# Nanobody replacements against an AraC/XylS-type helix-turn-helix domain

The site poses a problem of mixed chemistry. Acidic, basic and amide side chains lie among aliphatic and aromatic ones, on helices bordered by loops with exposed backbone. A binder must cover the nonpolar surface while supplying partners for the polar groups it buries.

The target is an HTH araC/xylS-type domain-containing protein from Chryseobacterium, possibly a single domain of it, and the binder is a nanobody (VHH). Every structure and binding outcome described here is a computational prediction rather than a measurement.

Target sequence: MFNEIRDIVEDKAYYKDVGFTISQLSNILKSNNLYISKAIKLNGFSNFSHYLNTCRIENVKKLLQENDISKVTLMYIYTESGFSNQSTFNRVFKQIEGVTPSEYLTNLNIEE

Starting nanobody: QVQLQESGGGLVQAGGSLRLSCAASGRTGSINAVGWFRQAPGKEREFVAAIRMIRGGTKYVDSVKGRFTISRDNSKNTVYLEMNSLKPEDTAVYYCGAISRYYRRWSEEERYNYWGQGTQVTVSS

Predicted complex (target, then binder):
Amino acid sequence: MFNEIRDIVEDKAYYKDVGFTISQLSNILKSNNLYISKAIKLNGFSNFSHYLNTCRIENVKKLLQENDISKVTLMYIYTESGFSNQSTFNRVFKQIEGVTPSEYLTNLNIEE
Amino acid sequence: QVQLQESGGGLVQAGGSLRLSCAASGRTGSINAVGWFRQAPGKEREFVAAIRMIRGGTKYVDSVKGRFTISRDNSKNTVYLEMNSLKPEDTAVYYCGAISRYYRRWSEEERYNYWGQGTQVTVSS
């Protein structure tokens, strides 16, 4: 079950869809919310939101690595990763990474 | 969620070279830094080197500066430790670790969320 969830959410990049829901995932997989929730929890995530947001933050970090940040805004990066606004992005980023996006970016340039 | 596997250890004469590999699998996009630590018999695990996975940046313990080089290959999710001019005092089990959260204090083993099983390096005199 989780391999099928990962194929839809991660490989097909449905995490980038701002409005993507567990019910939509259930419909695609011809399953139900309870079974999908259980599979997600068994694979180390607290719930669907935690899993989805983890995928989104991983893409944010990938784009920060791949892009010249003097030419691409943070708004572009988090929007491309499935976040609709900065306040949600900031909260989720801190929740997963333990620091704000600003602190994270500042620390990328610090040597030891 | 992240698995690490070390390889490349072995027996080498003093002055020789080895290249260790740390292959990461699972949720590798969560990794912010990878570090190498080593533990000799009867001693505590000590920091050797670390590298940031985003925008580089490296740190070394003073005793290996100029002899060891840490690097990464993002396409293979692999971090390398190239060890040159090896000395008998470098003999240890070498462990790679990964930090999946804020990576300050990355020379402190308590910051590391995931660990490999270790690879033995033995330097004969």

Numbering runs sequentially along each chain and follows no antibody scheme. All replacements are in the binder, and each trial is compared with the template, meaning the best design so far.

## CDR1 and CDR2 against the target helices

In trial 1, p.Asn32Gln in CDR1 is expected to hurt. The binder's Asn32 hydrogen-bonds to target Lys61, Glu97 and Tyr104, whereas the variant has no reliable predicted placement. Glutamine keeps the amide but adds a methylene, which suggests that this network depends on reach as well as chemistry.

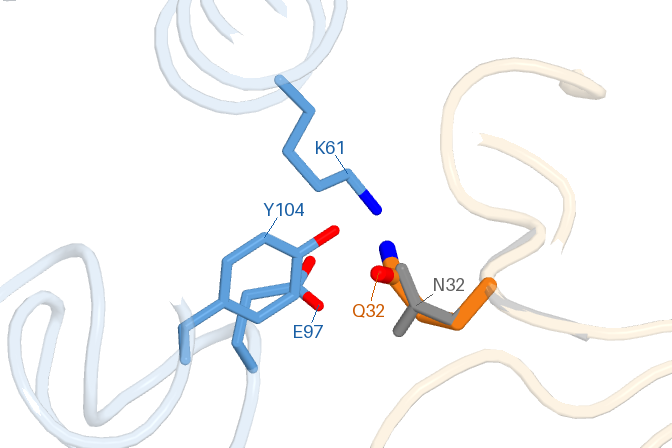
The p.Asn32Gln variant is laid onto the earlier pose near target Lys61, Glu97 and Tyr104, with the old side chain gray, the new one orange and target residues blue. Here and below, any dashes link polar atoms that lie close in one sampled model; only those that persist from model to model count as bonds in the text.

Trial 2 combines p.Ser30Asp in CDR1 with p.Ile54Met in CDR2, and the modelled interaction gets weaker. The binder's Ser30 only grazes target Glu58 and Lys61, while Ile54 rests against target Lys61, Gln65, Tyr104 and Leu108. The variant's position is uncertain. Aspartate might repel Glu58, or flexible methionine might fit less snugly than branched isoleucine, but the effects cannot be separated.

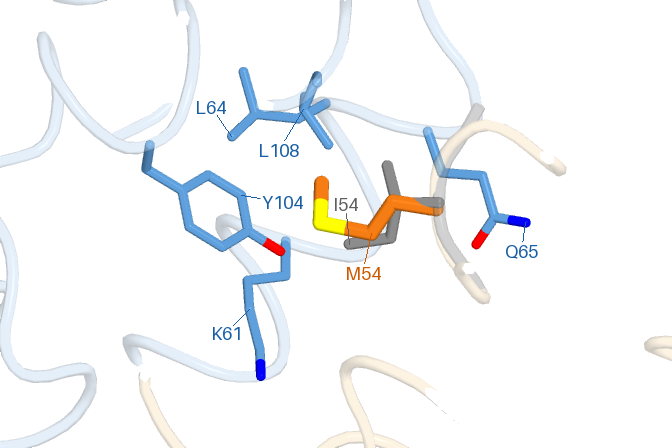
The p.Ile54Met replacement is overlaid on the earlier pose among target Lys61, Leu64, Gln65, Tyr104 and Leu108.

## CDR3 and the target's C-terminal region

With p.Arg105Gly, trial 3 is more likely to bind, by the model. The binder's Arg105 has no lasting target contact, whereas the glycine backbone hydrogen-bonds to target Glu112. Glycine's conformational freedom may let CDR3 turn toward the end of the target chain. This variant becomes the template.

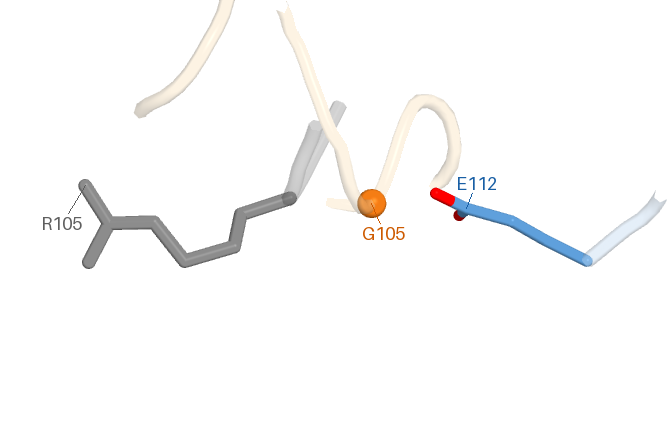
The p.Arg105Gly replacement is shown with target Glu112.

Trial 4 introduces p.Arg101Asn, which is expected to hurt. The binder's Arg101 makes only glancing contact with target Glu97, yet the asparagine variant cannot be placed with confidence. Losing a positive charge near the glutamate may matter, although so light a contact explains little.

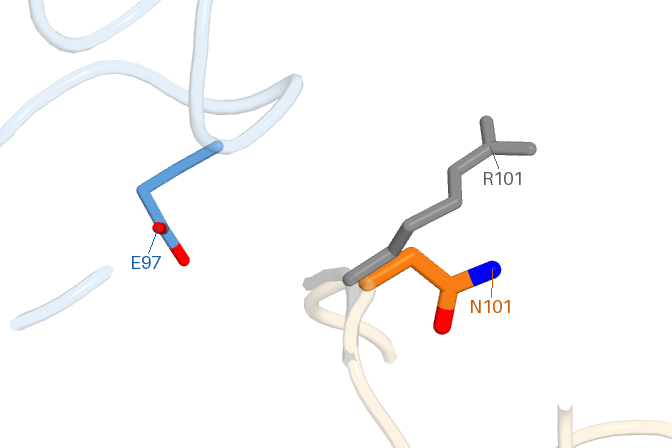
The p.Arg101Asn replacement is shown with target Glu97.

## The surface around target Lys61 and Glu97

The modelled interaction gets much weaker in trial 5, which pairs p.Ser30Tyr with p.Arg52Phe in CDR2. In this template, the backbone of the binder's Ser30 hydrogen-bonds to target Lys61, and Arg52 lies against target Leu108 while bonding to the backbone of target Ile110. No dependable binding geometry emerges for the variant. Tyrosine may crowd CDR1, and phenylalanine has no side-chain donor, but neither can be blamed alone.

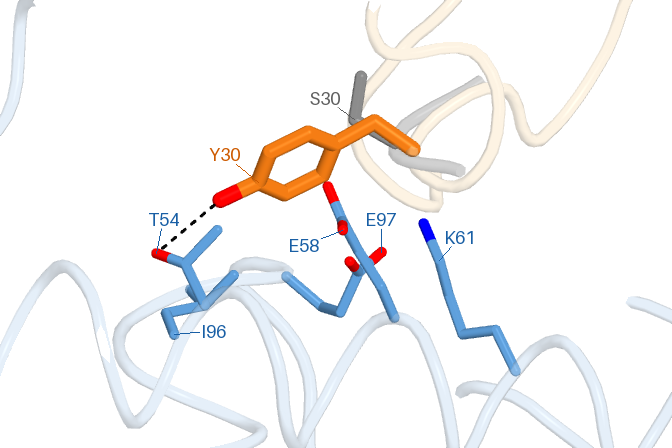
The p.Ser30Tyr replacement is shown with target Thr54, Glu58, Lys61, Ile96 and Glu97.

Trial 6, carrying p.Ser30Thr and p.Asn32Phe, is far less likely to bind, by the model. Its pose is unresolved. Threonine adds a branch beside the backbone link to target Lys61, and phenylalanine cannot reproduce the hydrogen bonds of the binder's Asn32. The latter is a plausible cause given trial 1, though it is not isolated here.

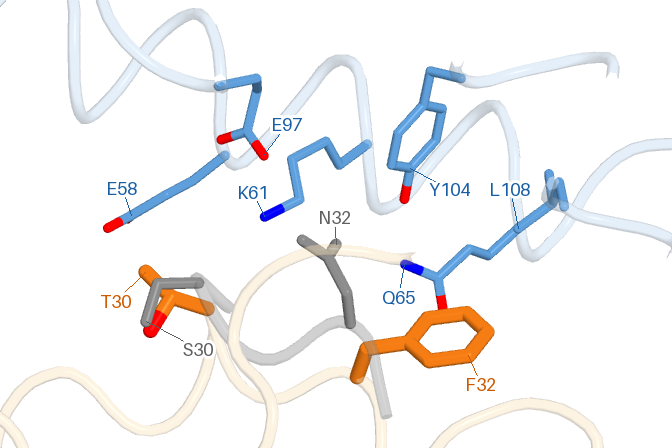
The p.Asn32Phe and p.Ser30Thr replacements are shown with target Glu58, Lys61, Gln65, Glu97, Tyr104 and Leu108.

In trial 7, p.Ser100Gln in CDR3 weakens the modelled interaction. The binder's Ser100 merely brushes target Glu97, and the variant has no settled placement. The contacts do not explain this result, though a longer side chain might disturb the loop itself.

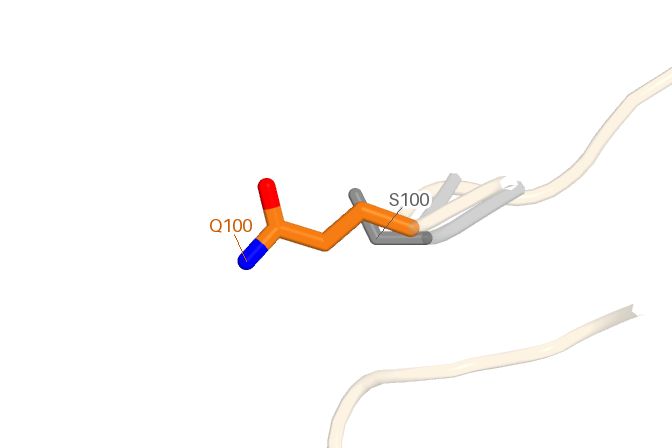
The p.Ser100Gln replacement is shown with no target residue close enough to be drawn.

The CDR3 replacement p.Tyr102Ser, in trial 8, is expected to hurt greatly. The binder's Tyr102 forms a backbone-to-backbone hydrogen bond with target Glu97 and leans on target Val99 and Asn107. With serine, the complex is no longer confidently predicted. Serine could in principle make the same backbone bond, so the missing ring is the likelier cause.

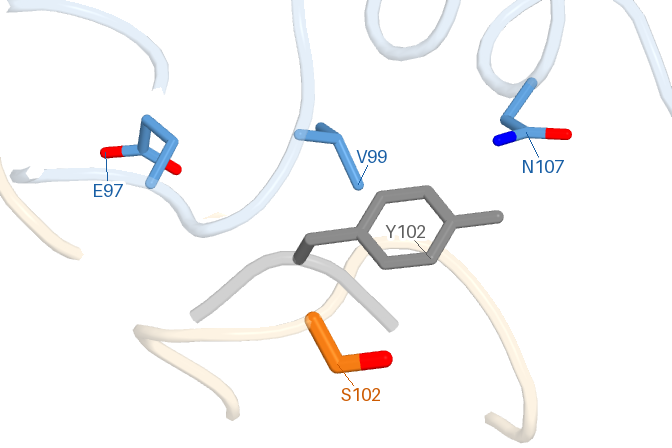
The p.Tyr102Ser variant is laid onto the earlier pose beside target Glu97, Val99 and Asn107.

Trial 9 joins p.Asn32Arg to p.Arg104His in CDR3, and the design is much less likely to bind, by the model. The binder's Arg104 has only a marginal contact with target Glu112, while Asn32 holds its polar network. The variant lacks a credible pose. Arginine at position 32 would bring length and positive charge near target Lys61, though histidine may also contribute.

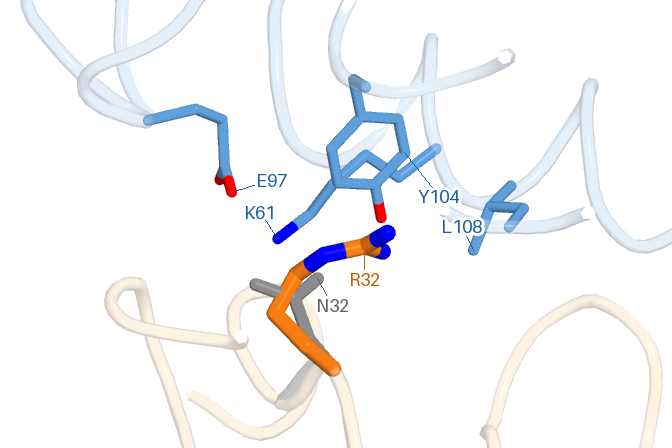
The p.Asn32Arg replacement is overlaid on the earlier pose near target Lys61, Glu97, Tyr104 and Leu108.

For p.Gly29Thr in CDR1, trial 10 gives a much weaker modelled interaction. The backbone of the binder's Gly29 hydrogen-bonds to target Lys61, and the threonine variant cannot be positioned reliably. A branched side chain may obstruct this close approach or disfavor the turn that glycine permits.

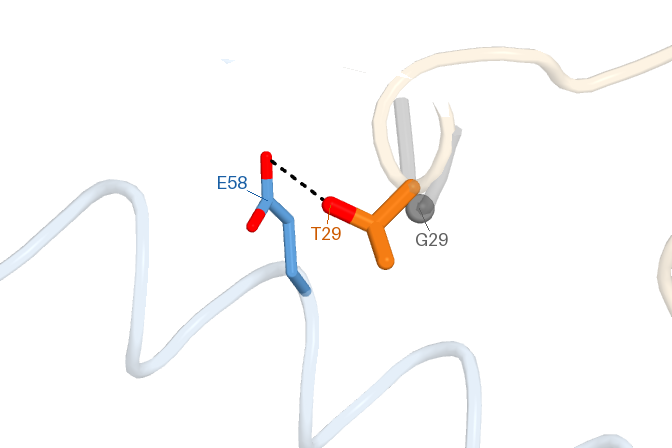
The p.Gly29Thr replacement is shown with target Glu58.

## CDR2 and the surface around target Leu108

Trial 11 reverses a charge with p.Arg55Glu, which is expected to hurt substantially. The binder's Arg55 lies against target Ile69 and Leu108, and the variant yields no trustworthy arrangement. Glutamate is shorter and probably covers these nonpolar side chains less well while bringing a carboxylate close to them.

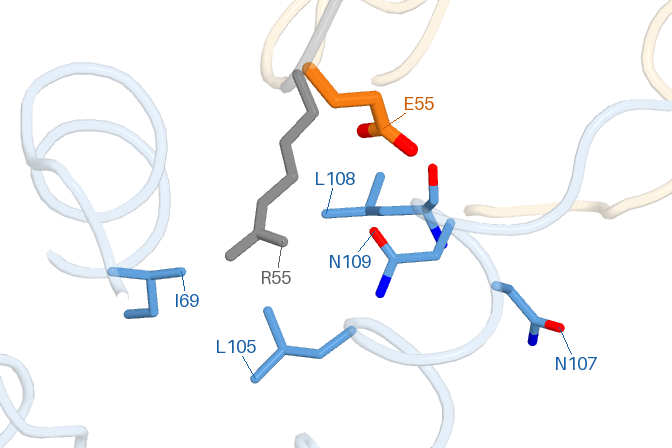
The p.Arg55Glu variant is laid onto the earlier pose near target Ile69, Leu105, Asn107, Leu108 and Asn109.

In trial 12, p.Arg52Asn makes the modelled interaction stronger. Asparagine gives up arginine's hydrogen bond to the target Ile110 backbone and only skims target Leu108. Elsewhere, the binder's Arg55 gains hydrogen bonds to the backbones of target Leu64 and Asn67, and its Arg104 settles against target Asn107.

The binder also loses the contact of Ile54 with target Tyr104, that of Trp106 with target Glu112, and the backbone bond from Tyr102 to target Glu97. The smaller residue may allow CDR2 to reseat, with a net benefit. This variant becomes the template.

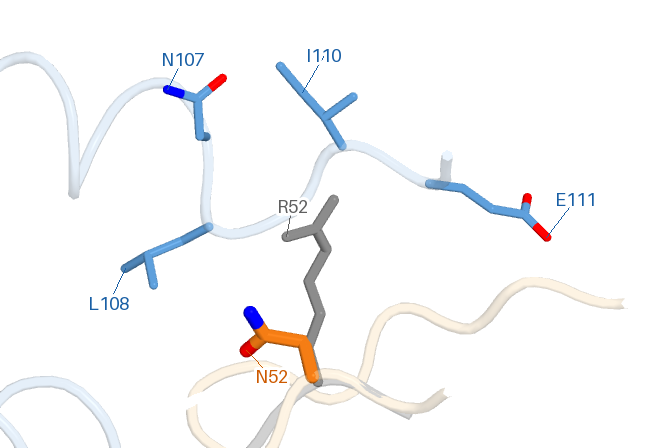
The p.Arg52Asn replacement is shown with target Asn107, Leu108, Ile110 and Glu111.

## CDR3 and CDR1 along the target's loops and acidic residues

Trial 13 combines p.Arg104Pro with p.Trp106Arg in CDR3 and is far more likely to bind, by the model. The binder's Arg104 touches and hydrogen-bonds to target Asn107, whereas proline just reaches target Gly98. Position 106 loses a backbone bond to target Glu112, and the new arginine has no persistent partner. However, the binder's Tyr102 regains its backbone bond with target Glu97. A better-organized loop, perhaps stiffened by proline, could explain the gain, but neither replacement is tested alone. Both are carried into the template.

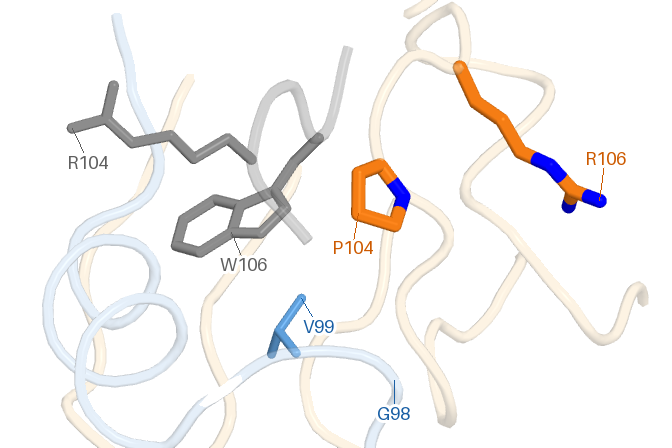
The p.Arg104Pro and p.Trp106Arg replacements are shown near target Gly98 and Val99, with the old binder laid onto the new pose.

Trial 14 applies p.Arg101Asn to this template, and the modelled interaction gets much weaker. The binder's Arg101 now hydrogen-bonds to the target Gln95 backbone and lies along target Glu97 and Gly98. Asparagine retains only the Glu97 contact. The binder's Lys76 and Tyr103 gain contacts with target Gln65 and Gly98, respectively, but its Arg27 loses packing against target Glu58 and its Gly29 loses the bond to target Lys61. Together with trial 4, this suggests that arginine's reach and charge help position the whole binder.

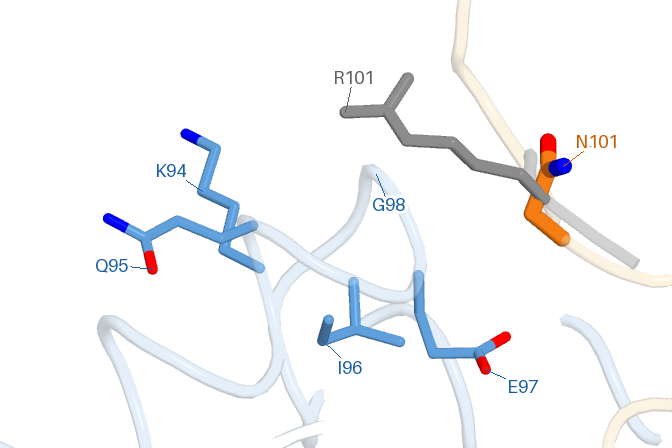
The p.Arg101Asn replacement is shown with target Lys94, Gln95, Ile96, Glu97 and Gly98.

With p.Tyr102Phe in trial 15, the modelled interaction is essentially unchanged. Phenylalanine preserves the backbone bond with target Glu97 and the contacts with target Val99 and Tyr104, and also meets target Leu108. Read alongside trial 8, this implies that the ring matters more than the hydroxyl. The template keeps tyrosine.

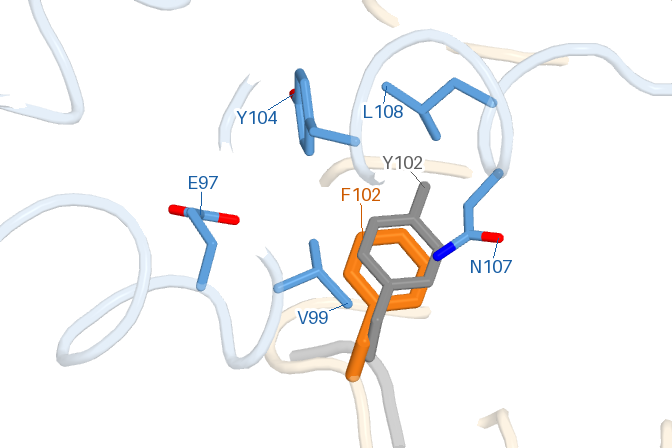
The p.Tyr102Phe replacement is shown with target Glu97, Val99, Tyr104, Asn107 and Leu108.

In trial 16, p.Arg27Asn in CDR1 is expected to hurt severely. The binder's Arg27 forms salt bridges with target Glu10 and Glu58 and rests against target Phe45. The variant has no well-defined pose, probably because short, neutral asparagine can neither span this patch nor complement its charge.

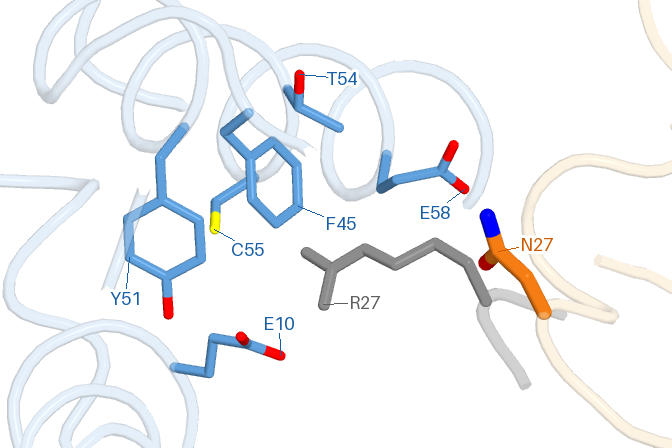
The p.Arg27Asn replacement is shown with target Glu10, Phe45, Tyr51, Thr54, Cys55 and Glu58.

## The interface as a whole

The best design comes from trial 13 and carries p.Arg52Asn, p.Arg104Pro, p.Arg105Gly and p.Trp106Arg. Its interface is confidently predicted, and it is far more likely to bind, by the model, than the starting nanobody.

Final nanobody: QVQLQESGGGLVQAGGSLRLSCAASGRTGSINAVGWFRQAPGKEREFVAAINMIRGGTKYVDSVKGRFTISRDNSKNTVYLEMNSLKPEDTAVYYCGAISRYYPGRSEEERYNYWGQGTQVTVSS

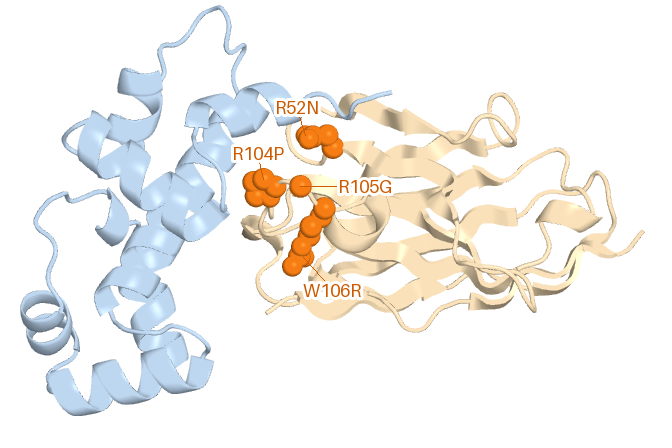
The whole final complex is shown with the target pale blue, the binder pale orange and side chains that differ from the start as orange spheres.

In CDR1, the predictions favor a long cation at position 27 for target Glu10 and Glu58, glycine at 29 for a backbone approach to target Lys61, and a short amide at 32 among target Lys61, Glu97 and Tyr104. In CDR2, they favor asparagine over arginine at 52 and arginine at 55, which reaches target Leu108 and the backbones of target Leu64 and Asn67. Ser30 and Ile54 also sit in the binder's interface, but their replacements are tested only in pairs.

In CDR3, the predictions favor serine over glutamine at 100, arginine at 101 for the target Gln95 backbone, and an aromatic ring at 102 against target Val99, with its backbone paired to target Glu97. They also favor Pro-Gly-Arg at 104 to 106, apparently for loop shape more than direct contact. They argue against enlarging positions 29 or 32, replacing the arginines at 27 or 101 with a short neutral residue, reversing the charge at 55, and removing the ring at 102.